The target is a green-plant bis(5'-adenosyl)-triphosphatase.

Target sequence: MTQMEAEHYKFGPYKIDPSEVFFSTKFSYALVNLRPLVPGNFIHVLVCPRRGVKRFVDLTADETSDLWCVAQKIGGQLESYHNASSLTFAIQDGPQAGQTVPHVHIHIMPRKSGDFERNDEIYDALDKKEKELKQSLDLDKERKDRTPDEMSQEAAEYRKLFM

Starting binder: GISEEEYEKFLMELYDLLTELYEENSEDTKNRIIELFKKYGFSVEAAEKLIENFEENMGKSSKPMLMVDAMFGLFLAANQ

Here is the predicted structure of the unmutated complex.
């Protein structure tokens, strides 16, 4: 492809289709529900800087402030939409912390009473989601027959939620 | 309406003008925001509403939150 444009939404070595992004600013973007390995509707949003920054400490002050304000705004809307009563915001920054894609990303997970038997089980769930995130992106990168319509429908549902 | 690339340019330019408005609340900056909306095919009414809300919340919100709220408000209006 001799006319390939610059990717507007990079995520490490991956290209995120704009149809999967439901909100963005100058510095950040929010994407919904990277396709899981197991079929299902996961309550999972990522907020990422637009610049391909691997580690949290390498963000600029403007990037850091924008990133968290976006996470704050989106988190509030997700909590309301899912009739949740709490939120978990998490960054697994660096390989030893469980980061699987070398790009800063905030996980936002709405939380409800009784969603885990023990509260610390959320950390195992985050590790699992990180592995699924990478596997899903690797499968998309290797498979060219997947239709964009399925991914865009999920993003469109979230766009409607934030209307 | 506009291409994804054009929308990205719009966002970047709007962010810079809102930063300028935050630093110095001038009629010249407001007029340039209105002209930016017109340039990219958005309504003058949308620009005026964004400016009004931005001004109402100056001094009540931190700069980063004010900027994000403005972008979120634009997003909501564009999807109405």
């Amino acid at each position: 492809m001799t006319q390939m444009e610059a990717e507007h939404y990079k995520f490490g070595p991956y290209k995120i289709d704009p149809s999967e992004v439901f909100f963005s600013t100058k510095f950040s973007y929010a994407l919904v529900n990277l396709r899981p390995l197991v079929p299902g509707n996961f309550i999972h949003v990522l907020v990422c800087p637009r610049r391909g920054v691997k580690r949290f400490v390498d963000l600029t002050a403007d990037e850091t402030s924008d990133l968290w304000c976006v996470a704050q705004k989106i988190g509030g809307q997700l909590e309301s939409y899912h009739n949740a009563s709490s939120l978990t915001f998490a960054i697994q920054d660096g390989p030893q912390a469980g980061q699987t894609v070398p790009h800063v990303h905030i996980h936002i997970m709405p939380r409800k009473s009784g969603d885990f038997e023990r509260n610390d089980e959320i950390y195992d769930a985050l590790d699992k989601k990180e592995k699924e995130l990478k596997q899903s992106l690797d499968l998309d990168k290797e498979r060219k027959d997947r239709t964009p319509d399925e991914m865009s429908q999920e993003a469109a549902e979230y766009r409607k939620l934030f209307m | 309406g506009i291409s994804e690339e054009e929308y990205e340019k719009f966002l970047m330019e709007l962010y810079d003008l809102l930063t300028e408005l935050y630093e110095e609340n001038s009629e010249d900056t407001k007029n340039r925001i209105i002209e930016l909306f017109k340039k990219y095919g958005f309504s003058v009414e949308a620009a005026e509403k964004l400016i009004e809300n931005f001004e109402e919340n100056m001094g009540k919100s931190s700069k980063p939150m004010l900027m994000v709220d403005a972008m979120f408000g634009l997003f909501l209006a564009a999807n109405q």

Every structure here, and every gain, loss or lack of change, is estimated by computation rather than measured.

We begin with two edits to the binder: glutamine in place of Glu5, which has no steady partner from its spot on helix 1, and methionine in place of Phe75, which rests against the target's Phe22, Phe23, Arg159 and Phe162 from helix 4. This candidate ranks better and becomes the baseline, the design to beat. Gln5 reaches target Glu7, Met75 keeps only Phe23, and new packing elsewhere includes binder Leu11 against target Thr25. Either edit could be responsible.

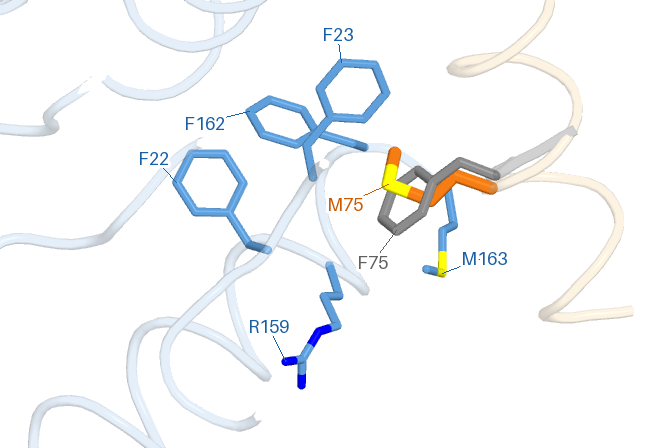
Methionine (new, orange) in place of Phe75 (old, gray), with target Phe22, Phe23, Arg159 and Phe162 in blue. These views use one predicted model apiece and draw its polar contacts as dashes; the discussion ignores those that don't recur across predictions.

Next comes arginine in place of each of Tyr15, Asp16 and Met65, with serine in place of Phe72. On helix 1, Tyr15 touches target Lys26 and Phe27, and Asp16 forms a salt bridge to that lysine. On helix 4, Met65 meets target Cys69 and Lys73, while Phe72 meets Phe23, Lys73, Gln77 and Phe162. Predicted binding is far worse, and no reliable complex emerges. Lost packing and repulsion from the target's lysines are both plausible causes.

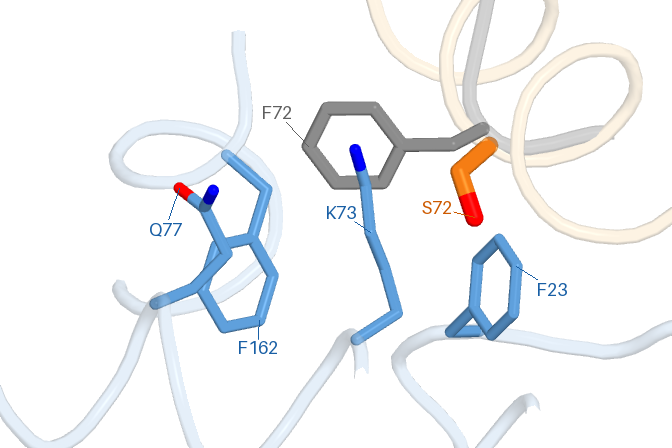
Serine in place of Phe72, overlaid on the baseline pose beside target Phe23, Lys73, Gln77 and Phe162.

What about alanine in place of Pro64, which touches target Ser65 from helix 4? The modelled interaction gets weaker. Alanine still reaches Ser65, but binder Leu11 leaves target Thr25 and binder Met65 leaves target Lys73. Proline's rigid ring may help seat the helix.

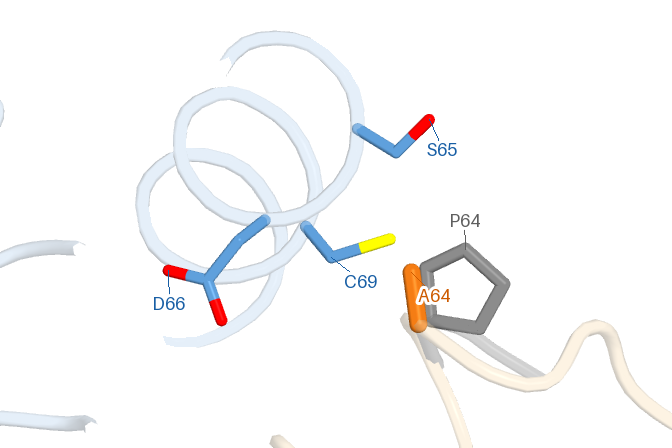
Alanine in place of Pro64, near target Ser65, Asp66 and Cys69.

On helix 1 we try asparagine in place of Glu8, which hydrogen-bonds to target Tyr9 and Ser24 and forms a salt bridge with Arg50. The edit is predicted to strengthen binding and joins the baseline. Asn8 hydrogen-bonds to Tyr9 and Arg50, and binder Glu4 now touches target Pro18. A short, neutral amide may fit well enough to outweigh the lost charge pair.

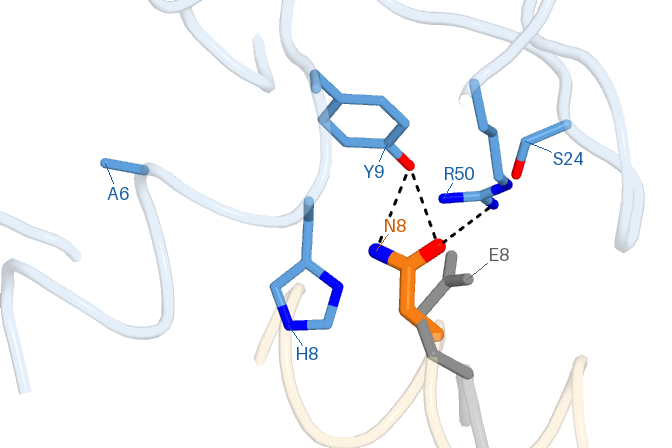
Asparagine in place of Glu8, among target Tyr9, Ser24 and Arg50.

A turn along that helix, we have glutamate in place of Met12, which lies against target Lys26 and Arg50. This candidate ranks worse. Despite those positive neighbours, glutamate finds no lasting contact, and binder Asn8 loses its hydrogen bond to target Tyr9 as binder Glu4 gains one. Methionine probably suits the hydrocarbon stems of lysine and arginine.

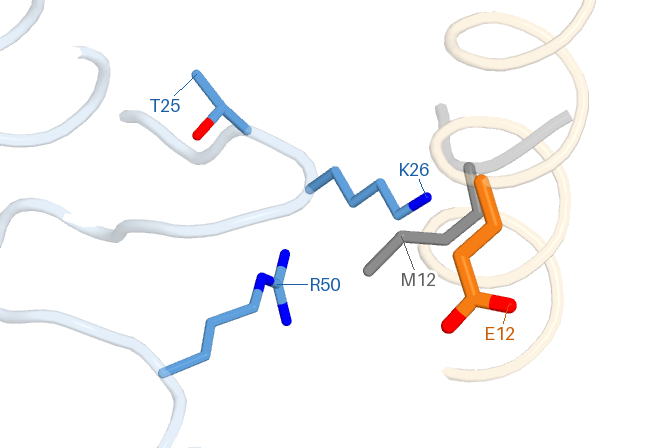
Glutamate in place of Met12, beside target Thr25, Lys26 and Arg50.

Now consider tyrosine in place of Met65, the helix 4 residue against target Cys69 and Lys73. The modelled interaction gets far weaker, and the binder cannot be placed with confidence. Perhaps a rigid ring cannot fit where flexible methionine does, though we have no contacts to confirm it.

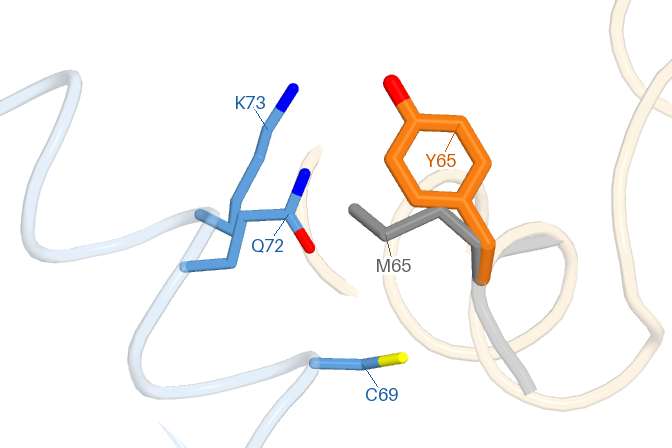
Tyrosine in place of Met65, overlaid on the baseline pose near target Cys69, Gln72 and Lys73.

Another candidate has isoleucine in place of Leu11, which meets target Thr25 from helix 1. It is predicted to bind better, so Ile11 carries forward. The partner is still Thr25, and the contacts don't explain the gain. Branching nearer the backbone may simply give a snugger fit.

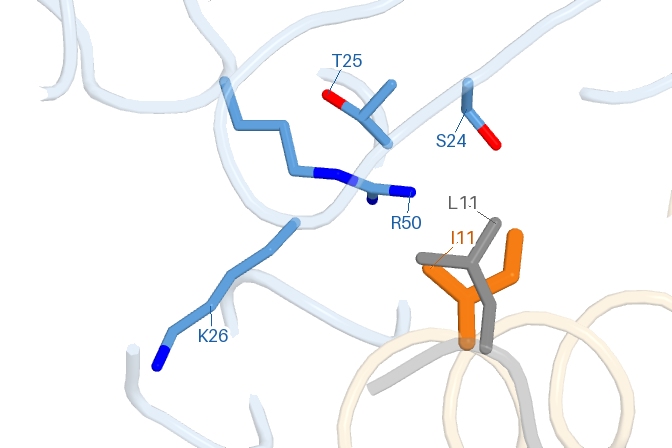
Isoleucine in place of Leu11, with target Ser24, Thr25, Lys26 and Arg50.

Near the end of helix 4, we take tryptophan in place of Leu76, which touches target Phe162 and Met163, and glutamate in place of Asn79, which touches target Arg159. The pair ranks far worse. Trp76 keeps leucine's partners and even hydrogen-bonds to the backbone of Phe162, while Glu79 shifts to Met163 and binder Gln80 loses touch with it. Added bulk or charge might be costly, but the contacts leave so large a drop unexplained.

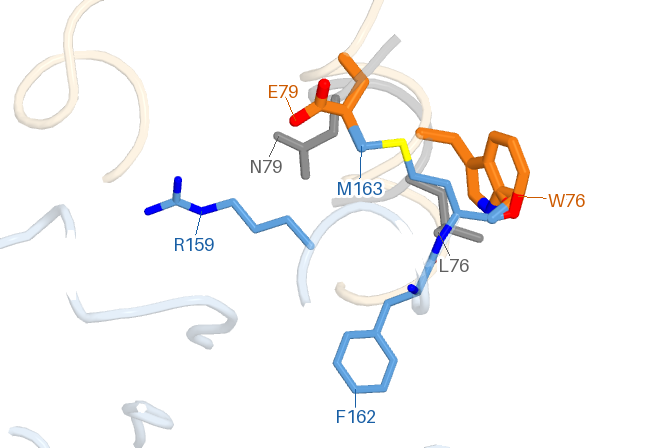
Tryptophan in place of Leu76 and glutamate in place of Asn79, by target Arg159, Phe162 and Met163.

Then we have arginine in place of Asn8 and aspartate in place of Asn79. The former asparagine hydrogen-bonds to target Tyr9 and Arg50, and the latter rests on target Arg159. Together the edits are predicted to weaken binding greatly, leaving no trustworthy pose. A long, positive side chain beside Arg50 is a reasonable suspect, although the aspartate may contribute.

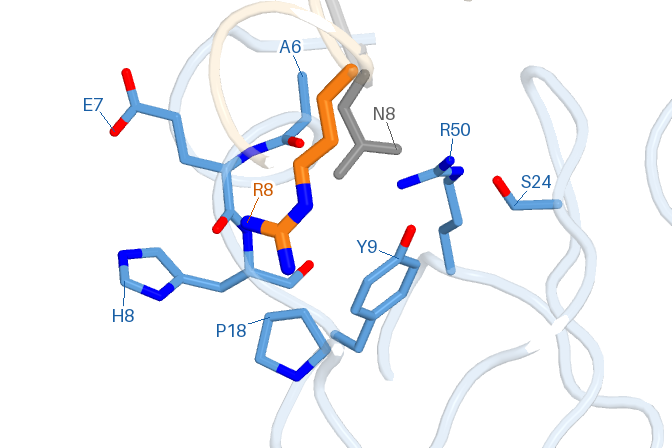
Arginine in place of Asn8, overlaid on the baseline pose among target His8, Tyr9, Ser24 and Arg50.

Suppose we put glutamate in place of Phe72 and isoleucine in place of Met75. Both helix 4 residues touch target Phe23 and Phe162, and Phe72 also reaches Lys73 and Gln77. This candidate is predicted to bind far worse, and its placement is uncertain. Exchanging an aromatic ring for a charge on an oily surface is likely expensive, but we cannot separate that from the isoleucine.

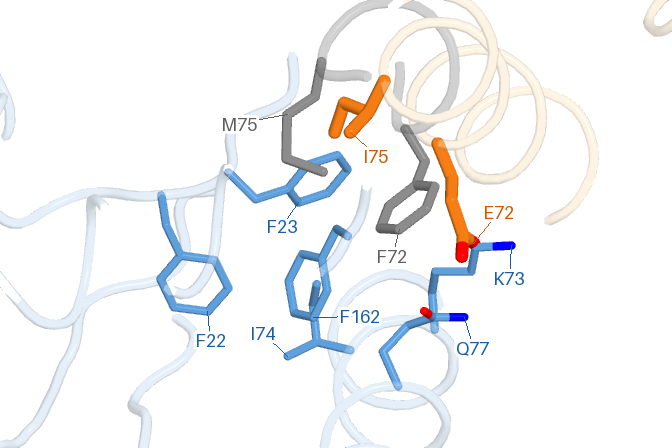
Glutamate in place of Phe72 and isoleucine in place of Met75, overlaid on the baseline pose near target Phe23, Lys73, Gln77 and Phe162.

Staying on helix 4, we try glutamine in place of Met71, which covers target Phe23 and Thr25. The modelled interaction gets much weaker. Glutamine holds Thr25 but gives up Phe23, and binder Gln80 leaves target Met163. The side chains are similar in length, which suggests that the aromatic ring needs a nonpolar partner.

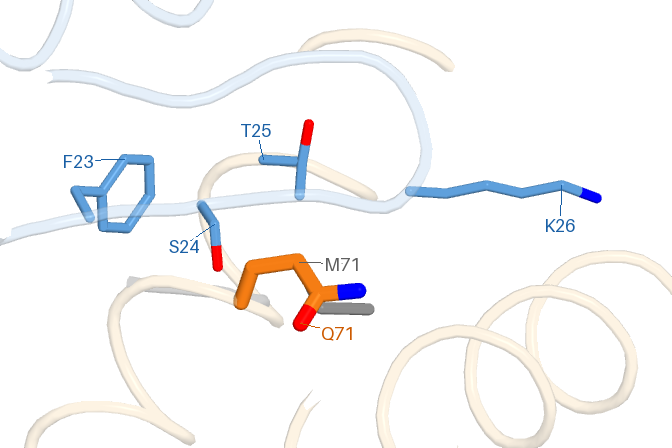
Glutamine in place of Met71, facing target Phe23, Ser24, Thr25 and Lys26.

Glutamate in place of Gln5 restores the starting residue where helix 1 touches target Glu7. The candidate ranks worse. Glu5 has no steady partner, and binder Gln80 again parts from target Met163. In this setting, repulsion between the glutamates may be the reason.

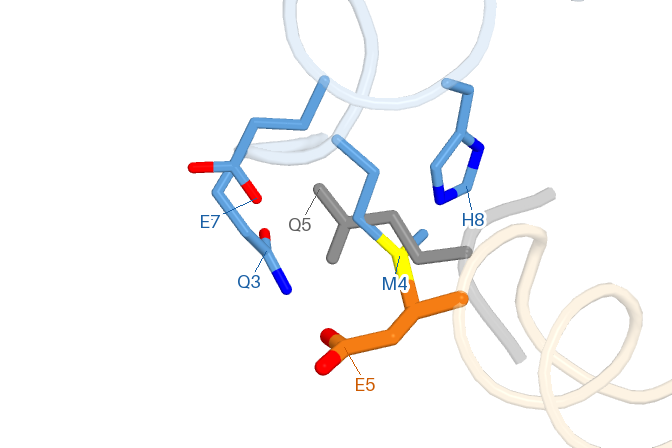
Glutamate in place of Gln5, near target Gln3, Met4, Glu7 and His8.

The same edit, glutamate in place of Gln5, now comes with aspartate in place of Glu4, valine in place of Asn25 and threonine in place of Ser26. In the baseline, Glu4 touches target Pro18, while the binder's Asn25 and Ser26 lie in a loop without steady target contact. Predicted binding strengthens, and all four edits enter the baseline. Asp4 keeps Pro18, Glu5 only grazes target His8, and binder Phe72, Met75 and Leu76 all leave target Phe162. These contacts offer no clear explanation, but an edit that is unfavourable alone can evidently belong to a favourable set.

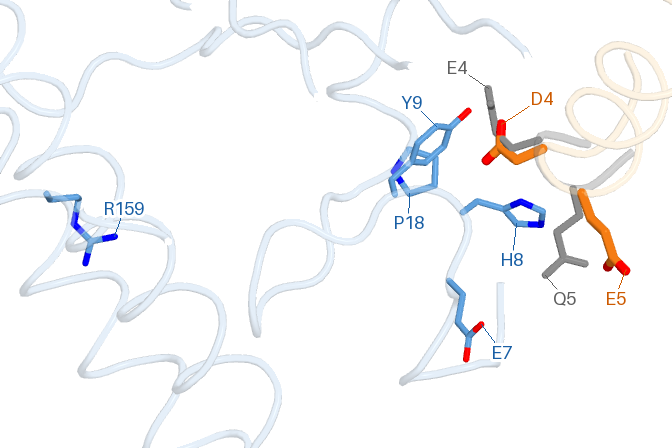
Aspartate in place of Glu4 and glutamate in place of Gln5, with target Glu7, His8, Tyr9 and Pro18.

We turn to threonine in place of Ile11, which now touches target Ser24 and Thr25, and phenylalanine in place of Met71, which touches target Phe23 and Thr25. The combination ranks far worse. Phe71 keeps methionine's partners and contacts appear elsewhere, but Thr11 merely brushes target Arg50. Lost packing at binder position 11, crowding at 71, or both could account for it.

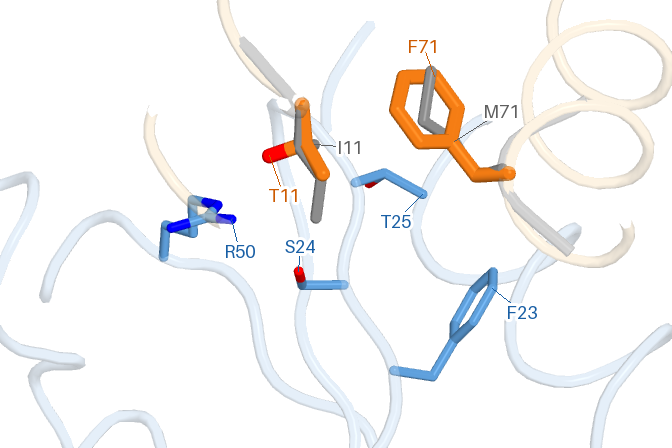
Threonine in place of Ile11 and phenylalanine in place of Met71, with the baseline overlaid on the new pose by target Phe23, Ser24, Thr25 and Arg50.

How about asparagine in place of Val68, which sits on helix 4 among target Phe23, Cys69, Val70 and Lys73? It is predicted to weaken binding sharply, and no dependable pose results. An amide in these largely nonpolar surroundings would probably shed water without finding replacement hydrogen bonds.

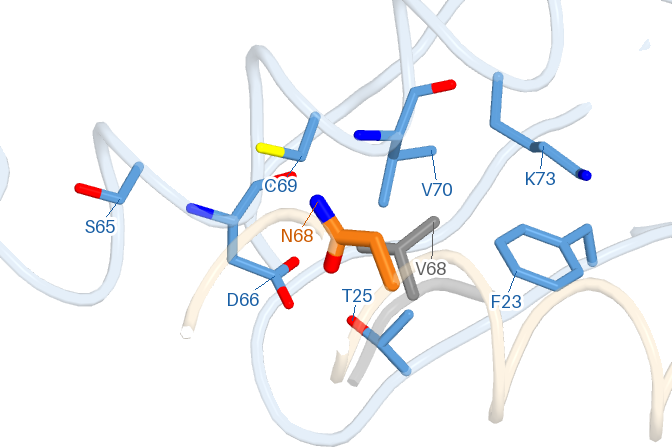
Asparagine in place of Val68, overlaid on the baseline pose among target Phe23, Cys69, Val70 and Lys73.

Now take tryptophan in place of Pro64, whose partner is still target Ser65. The modelled interaction gets weaker. Tryptophan spreads over target Phe27, Asp62, Ser65, Asp66 and Cys69, yet binder Met65 loses target Lys73, as it does with alanine here. Proline's shape seems to matter more than the surface covered.

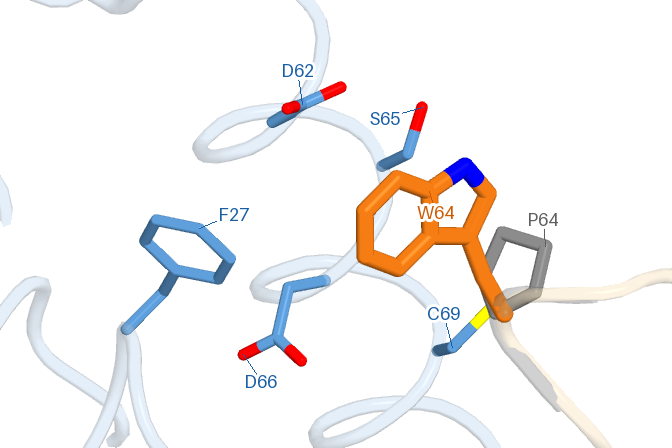
Tryptophan in place of Pro64, with the baseline overlaid on the new pose by target Phe27, Asp62, Ser65, Asp66 and Cys69.

The best design overall is therefore the baseline carrying Asp4, Asn8, Ile11, Val25, Thr26 and Met75, with position 5 back at glutamate. It is predicted to bind far better than the start, with a confidently modelled interface.

Its sequence: GISDEEYNKFIMELYDLLTELYEEVTEDTKNRIIELFKKYGFSVEAAEKLIENFEENMGKSSKPMLMVDAMFGLMLAANQ

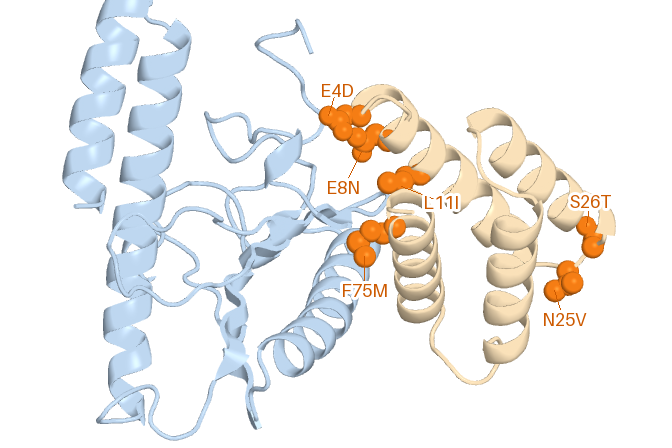
The final complex, with the target pale blue, the binder pale orange and side chains that differ from the start as orange spheres.

So what does this target want? On binder helix 4, the predictions favour Pro64 beside target Ser65, followed by a nonpolar face: flexible Met65, compact Val68 and Met71, over target Phe23, Thr25, Cys69, Val70 and Lys73. The binder's Phe72 and Met75 extend that face, though neither is tested alone.

On helix 1, they favour a short, neutral hydrogen-bonder at position 8 for target Tyr9 and Arg50, isoleucine at 11 for target Ser24 and Thr25, and methionine at 12 for target Lys26 and Arg50. The best design also keeps Tyr15 against target Lys26 and Phe27, and salt bridges from its Asp16 and Asp69 to target Lys26 and Lys73, respectively.

The predictions argue against glutamate at binder position 12, polar amides at 68 or 71, and large rings at 64 or 65. Less certainly, because the evidence comes from combined edits, they also disfavour arginine facing the target's positive residues and the loss of the binder's aromatic ring at 72.